An aspartate sits partway along a helix of integration host factor subunit beta from an unclassified Candidatus Accumulibacter, with a leucine and a valine one turn back and glutamates just ahead. That mix of acid and grease is the surface facing our binder, a nanobody.

The target: MTMTMKTNDLIDLTTRITGIPEVFVRDAIETALLVIIDALAEDETVKLRGLGKFSVRRRLPMLGVIPGGELECSIKGPRVPHFSGAEKLQAELNLRRGG

The starting nanobody: QVQLVESGGGLVQPGGSLRLSCAASGSIGRVMRSGWYRQAPGKQRELVAHIRPLDRTNYADSVKGRFTISRDNAKNTVYLQMNSLKPEDTAVYYCNEQRLRRPGGKKGPLTPEDSWGQGTQVTVSS

A model of the two together, with the target as the first chain:
């Protein structure tokens, strides 16, 4: 069995830990996720202290060979999300299970 | 339901200025972003400018330095100040807002919803 924390699980845990009524926690978390998505859609980097940095990058386009042997690429690759973990996160991961 | 009403369009000579307004009324949700798009005859609609909360703005390259987007939260109104107008700016300008709503009520997910105005004509010519 693979354990996966879904959005509702995150909301439920945050509600339990904070004691804030679930409706307000849900509203805040869902809004934050949508704000992050909107910022990334505008090519803005989202850096979250202690967690990491979300950014948008373009993957390399497929390169083709045309008659005559020349390499040509005129099509941009798709924009994809990228996550880079913070140094504190990396240290935490390896402290718990790296040792 | 949100109703968006644009105003401030008109005829102006090159080098002139106009200020567009977009007033929101009706059922008011939380604003994710507001903006202006424009469409010239025979062309696709294009982004002109967006403004997000905390005055985070984005502009099309063709209008940077000439146009300024702003928002008055008390009046639920977004403005586009257009300076140094060129004939190429001639178009119908549309207001757009994306607001967060729960269309299913308390049990529904928080969902972005786009609203569009009817458009206001801007004509820049001698």
């Amino acid at each position: 069995m693979t354990m996966t924390m879904k959005t509702n699980d995150l909301i439920d845990l945050t509600t339990r830990i904070t004691g804030i009524p679930e409706v307000f926690v849900r509203d805040a978390i869902e809004t934050a996720l949508l704000v992050i998505i909107d910022a990334l859609a505008e090519d803005e980097t989202v850096k979250l202290r202690g967690l990491g940095k979300f950014s948008v990058r373009r993957r390399l386009p497929m390169l083709g060979v045309i008659p005559g042997g020349e390499l040509e690429c005129s099509i941009k690759g798709p924009r994809v999300p990228h996550f880079s973990g913070a140094e504190k996160l990396q240290a935490e991961l390896n402290l718990r299970r790296g040792g | 339901q949100v109703q968006l009403v644009e105003s401030g369009g008109g005829l102006v000579q090159p080098g002139g200025s106009l200020r567009l307004s977009c007033a929101a009324s009706g059922s008011i949700g939380r604003v994710m972003r507001s903006g202006w798009y424009r469409q010239a005859p025979g062309k696709q609609r294009e982004l002109v400018a967006h403004i997000r909360p905390l005055d985070r703005t984005n502009y099309a390259d063709s209008v940077k330095g000439r146009f300024t987007i702003s928002r008055d939260n008390a009046k639920n109104t977004v403005y586009l100040q257009m300076n140094s107008l060129k004939p190429e700016d001639t178009a119908v300008y549309y207001c757009n807002e994306q607001r967060l709503r729960r269309p299913g009520g308390k049990k529904g997910p928080l969902t972005p919803e786009d609203s569009w105005g009817q458009g206001t004509q801007v004509t820049v010519s001698s």

All structures and binding outcomes here are computational estimates, and none has been measured. Each mutant is built on and compared with the best design so far, the template. Mutations are always in the nanobody, which is numbered sequentially. The starting design has no reliable pose on the target.

Q: R52 in CDR2 and R102 in CDR3 have no known partners yet. How does R52V/R102N alter the interaction?

A: The predicted interaction is diminished, and the pose stays uncertain. Giving up two positive charges may be costly against an acidic surface.

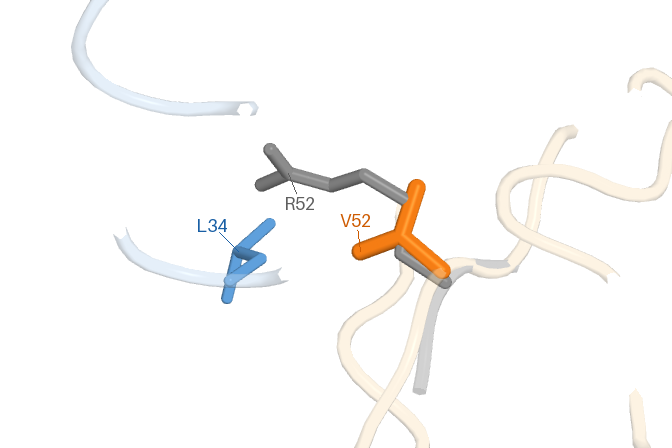
R52V near target L34, with the old binder laid onto the new pose, the old side chain in gray, the new in orange and target residues in blue. Each close-up shows one of several predicted models, with close polar atoms joined by dashes; the text follows the consensus of the predictions, so the two can differ.

Q: M32 in CDR1 also lacks dependable contacts. How would you describe the impact of M32I?

A: Negative, most likely. The model still cannot place the binder, so no contact explains why a branched side chain fares worse than flexible methionine.

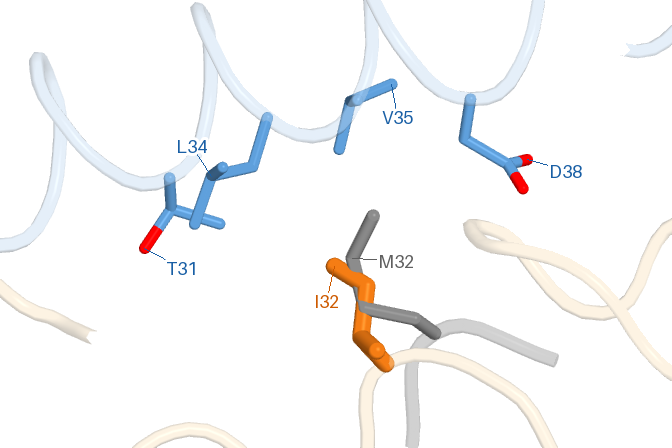
M32I with target T31, L34, V35 and D38.

Q: Neither R52 nor L110, in CDR3, has an established contact. Is R52S/L110I harmful or helpful?

A: Harmful, by prediction, and again without a settled pose. The lost arginine is a suspect, but the reshaped leucine could also be responsible.

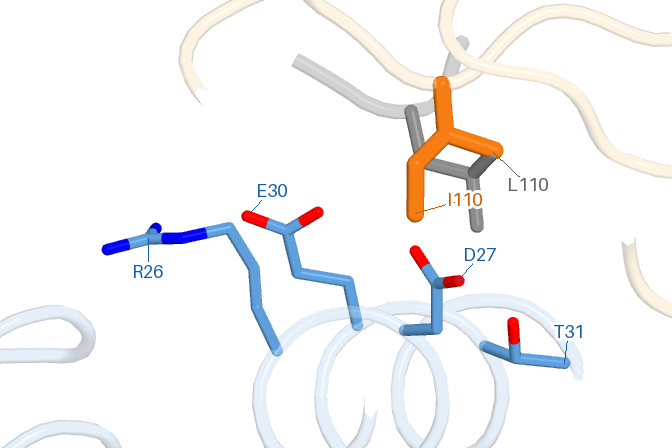
L110I with target R26, D27, E30 and T31.

Q: What does L100V/P112G, at two CDR3 positions with no assigned partners, do to the interaction?

A: It is expected to weaken it. Glycine may loosen a loop that proline stiffened, though with no trustworthy pose that is a guess.

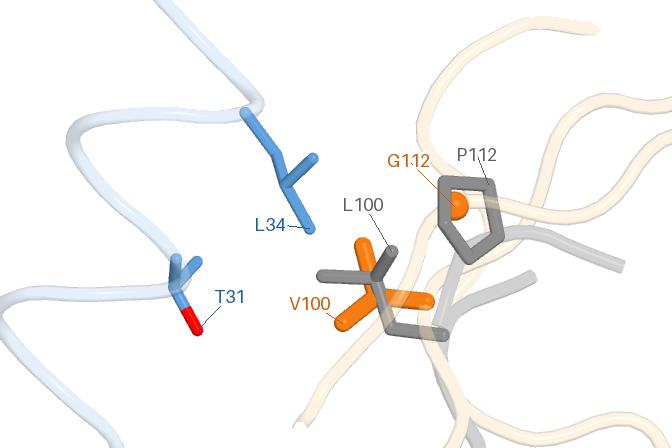
L100V/P112G with target T31 and L34.

Q: H50 and D55 lie in CDR2, with contacts unknown. What is the impact of H50N/D55G?

A: Positive, most likely, and this mutant becomes the template. A pose emerges in which N50 hydrogen-bonds to target E42, while G55 makes no lasting contact. Asparagine's amide suits a carboxylate, and dropping an aspartate may ease repulsion, so either mutation could deserve the credit.

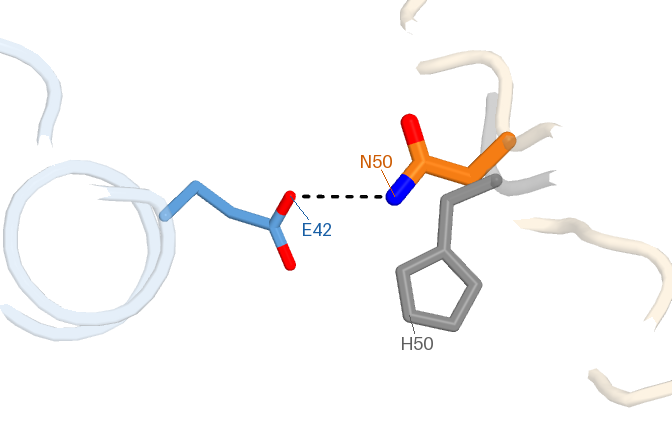
H50N with target E42.

Q: R56 in CDR2 rests against target E44 and forms a salt bridge with it. Is R56Y harmful or helpful?

A: Very harmful, the model suggests. The pose becomes unreliable, probably because tyrosine has no charge to offer this loop glutamate.

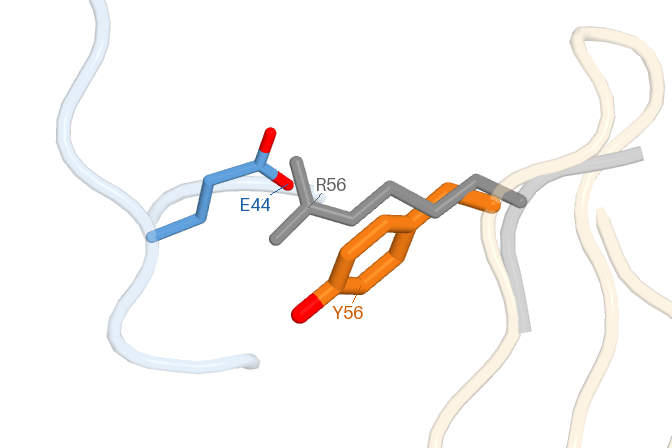
R56Y laid onto the earlier design's pose, with target E44.

Q: R33 in CDR1 forms a salt bridge with target D38, the helix aspartate, and P109 in CDR3 grazes target E30. How does R33W/P109L change the interaction?

A: The computed interaction is greatly diminished, and no clear pose survives. Trading an ion pair for a bulky neutral ring seems the likelier cause, although the proline may matter for loop shape.

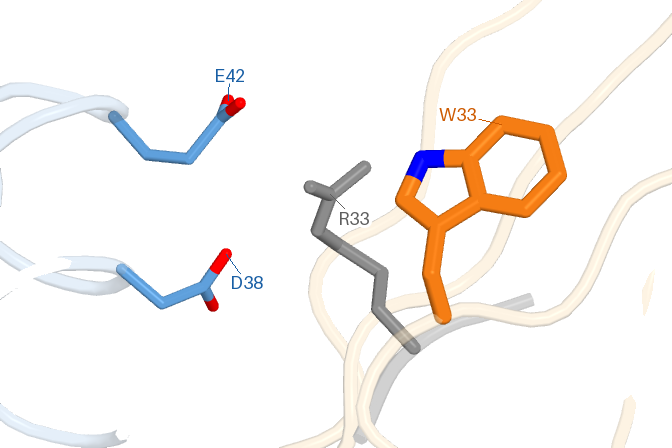
R33W with target D38 and E42.

Q: P53 in CDR2 has no consistent contact, and Q98 in CDR3 just brushes target D38. How would you describe the impact of P53F/Q98M?

A: Strongly negative, most likely. The binder is no longer placed with confidence. Methionine is a poor partner for an aspartate, and replacing proline may distort CDR2.

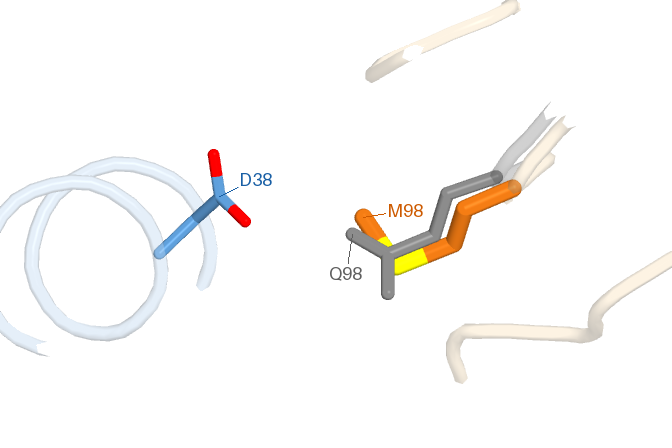
Q98M with target D38.

Q: R102 forms salt bridges with target D27 and E30. Is R102S harmful or helpful?

A: Very harmful, according to the prediction, and the pose is lost. Serine is short and neutral, so it presumably cannot span the two acids as arginine does. This also fits the earlier setback involving R102N.

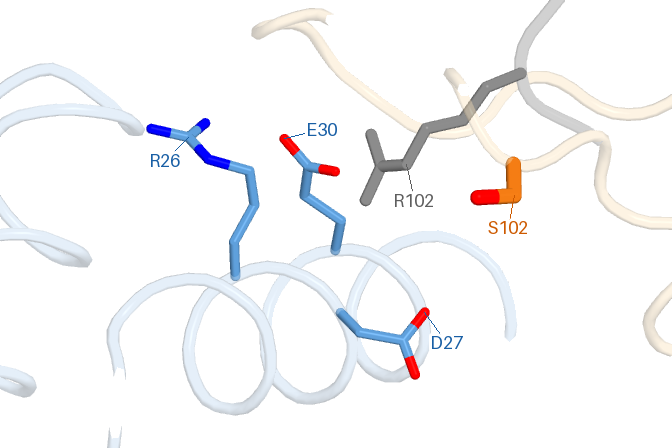
R102S with target R26, D27 and E30.

Q: R56 pairs with target E44, and its CDR2 neighbor N58 lightly touches target E42. How does R56Y/N58Y alter the interaction?

A: The modelled interaction drops sharply, leaving no dependable pose. R56Y did that alone, so we learn only that a second tyrosine fails to rescue it.

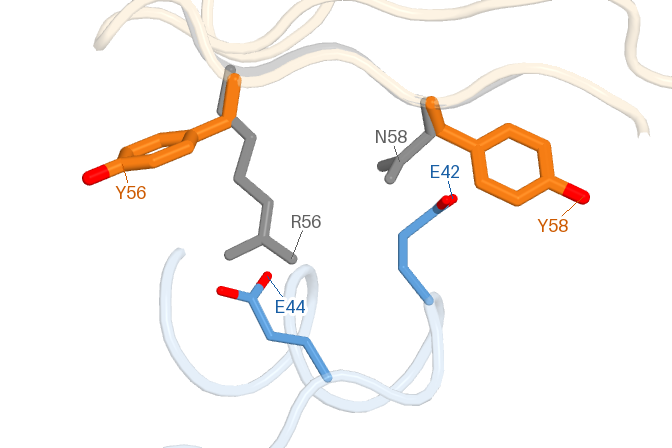
R56Y/N58Y laid onto the earlier design's pose, with target E42 and E44.

Q: Q98 makes only glancing contact with target D38. What is the impact of Q98K?

A: Positive, most likely, and it is carried forward. K98 forms a salt bridge with target D38, which also gains a bridge from binder R52 and packing from R33. Framework Y37 picks up a hydrogen bond to target E42, while R56 stops packing against target E44. The added charge seems to settle the binder around the aspartate, something neither glutamine nor methionine could supply.

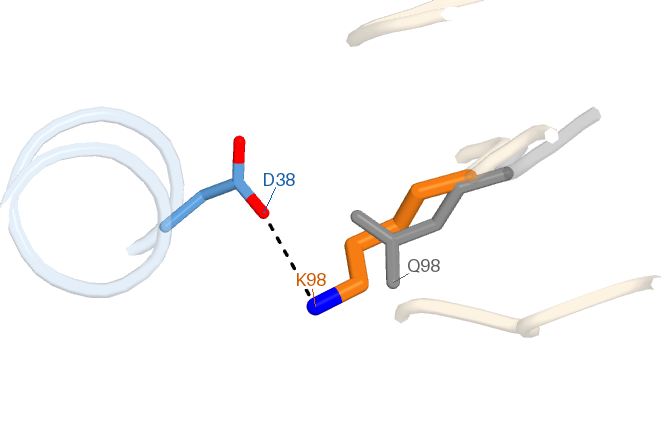
Q98K with target D38.

Q: N58 now skims target E44, and L110 lies against target E30, T31 and L34. Is N58G/L110E harmful or helpful?

A: Very harmful, in the model, with no credible pose left. Glutamate at 110 would put negative charge beside target E30 and forfeit hydrophobic packing, though N58G may contribute.

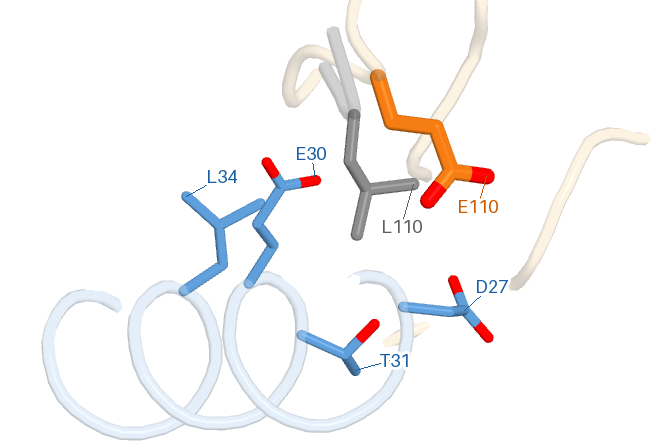
L110E with target D27, E30, T31 and L34.

Q: L100 packs against target T31 and L34, and P112 against the same leucine. What does L100S/P112A do to the interaction?

A: The predicted interaction is enhanced, giving a new template. S100 scarcely reaches target L34, while A112 keeps its contact there. Binder K98 now packs against target D38, and M32 no longer does. The contacts do not readily explain the gain, but CDR3 may sit more comfortably with these two residues. The earlier valine and glycine pair, on a different template, shows that shrinking them is not enough in itself.

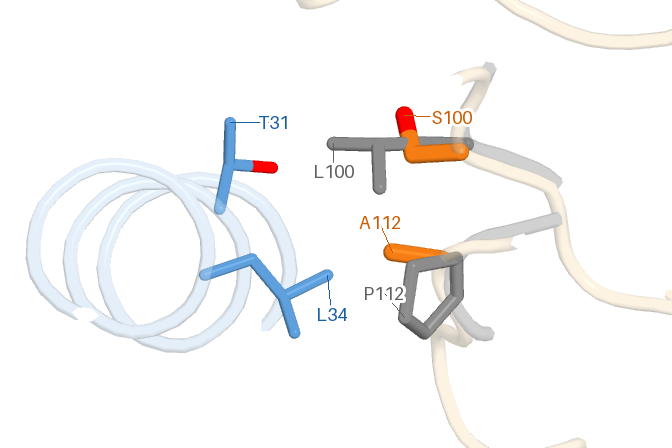
L100S/P112A with target T31 and L34.

Q: M32 covers target L34 and V35, and S100 grazes that leucine. How would you describe the impact of M32L/S100G?

A: Negative, most likely. G100 still grazes target L34, but L32 reaches only the leucine and misses V35. Binder R33 gains a salt bridge to target E42, and R56 packs on target E44 again. However, Y37 loses its hydrogen bond to target E42, and target D38 loses both the R52 bridge and the K98 packing. Together with M32I, this hints that methionine's unbranched reach matters, although the glycine could share the blame.

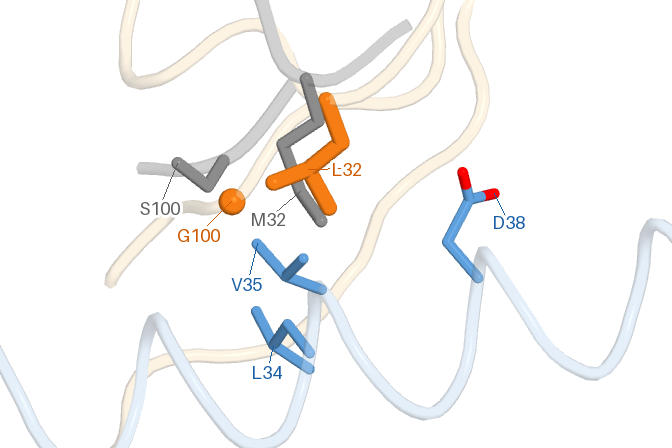
M32L/S100G with target L34, V35 and D38.

Q: T111 in CDR3 makes slight contact with target L34. Is T111S harmful or helpful?

A: Neither, as far as the prediction can tell, so the template stays. Serine makes the same faint contact, suggesting that threonine's methyl group does little here.

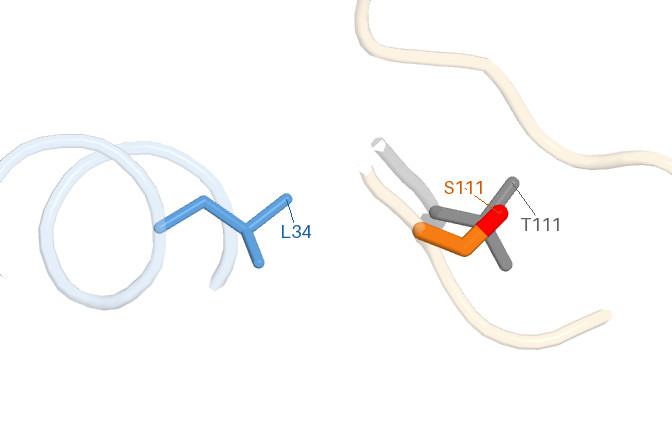
T111S with target L34.

Q: L54 in CDR2 and D114 in CDR3 have no persistent target contacts. How does L54N/D114G alter the interaction?

A: The computed interaction is enhanced, and both mutations are kept. Neither new residue makes a steady contact, but binder R33 gains a salt bridge with target E42. That bridge also appeared with M32L/S100G, so it is unlikely to be the whole story. Removing another negative charge may help, though the two mutations were never separated.

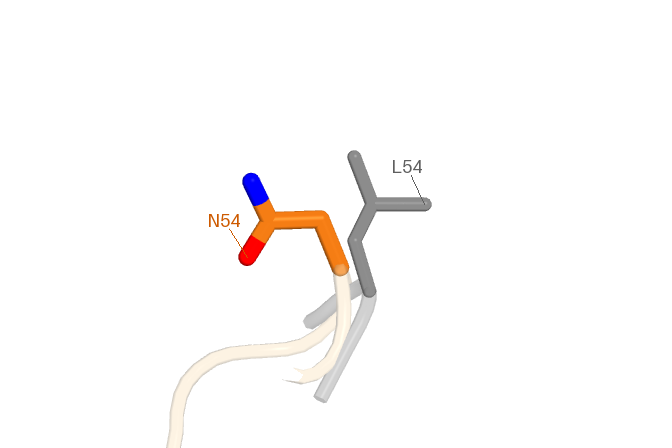
L54N, with no target residue close enough to be drawn.

Q: R52 bridges target D38 and E44, while L110 packs against target E30, T31 and L34. What is the impact of R52D/L110K?

A: Strongly negative, most likely, and the pose falls into doubt. Aspartate at 52 would repel the acids that arginine paired with, and lysine may serve leucine's partly greasy patch poorly. Every replacement tried at either position comes in a losing pair, so their separate costs are unknown.

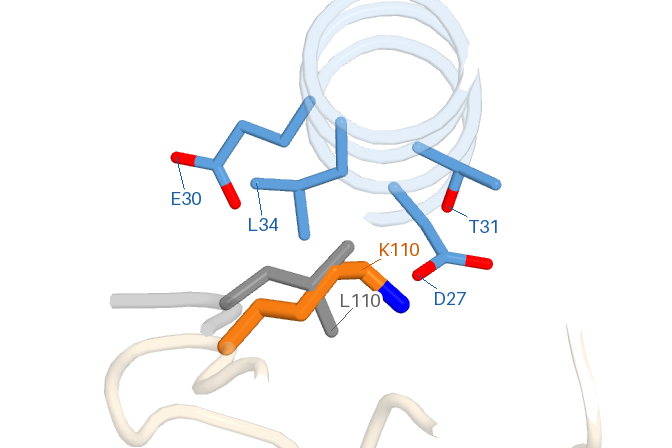
L110K laid onto the earlier design's pose, with target D27, E30, T31 and L34.

The best design overall carries H50N/L54N/D55G/Q98K/L100S/P112A/D114G. Its predicted binding is far better than that of the start, with moderate confidence in the interface.

Its sequence: QVQLVESGGGLVQPGGSLRLSCAASGSIGRVMRSGWYRQAPGKQRELVANIRPNGRTNYADSVKGRFTISRDNAKNTVYLQMNSLKPEDTAVYYCNEKRSRRPGGKKGPLTAEGSWGQGTQVTVSS

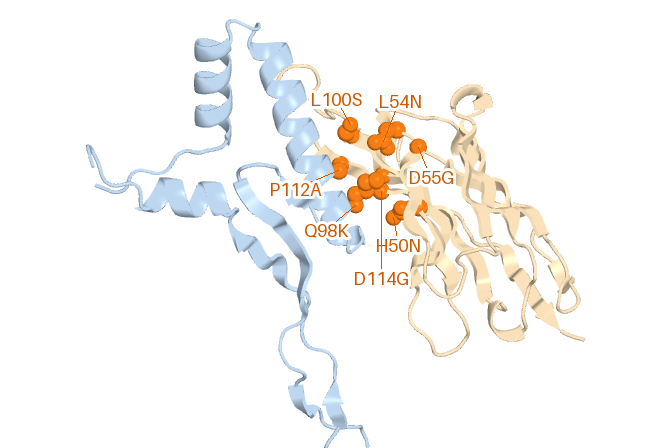
The final complex, with the target pale blue, the binder pale orange and side chains that differ from the start as orange spheres.

So what does this target want? The predictions favor long, positively charged side chains along its row of acids. Binder R33 bridges target D38 and E42, R52 bridges target D38 and E44, and R56 pairs with target E44. K98 packs against target D38 in the final model. Further back along the helix, binder R102 bridges target D27 and E30, and R30 pairs with target D27 while hydrogen-bonding to T31. Single mutations give the firmest support for positive charge at 56, 98 and 102.

Neutral hydrogen-bond donors complete the polar contacts, with binder Y37 and N50 meeting target E42 and N58 meeting target E44. Around target L34, the models favor modest hydrophobic cover from binder M32, L110 and A112, with a small serine at 100.

The predictions argue against swapping the contact arginines for aromatic or short residues, branching the side chain at 32, or putting a charge at 110. They also disfavor acids facing this acidic surface, and both mutants that shed a binder aspartate come out ahead, though each has a second mutation alongside.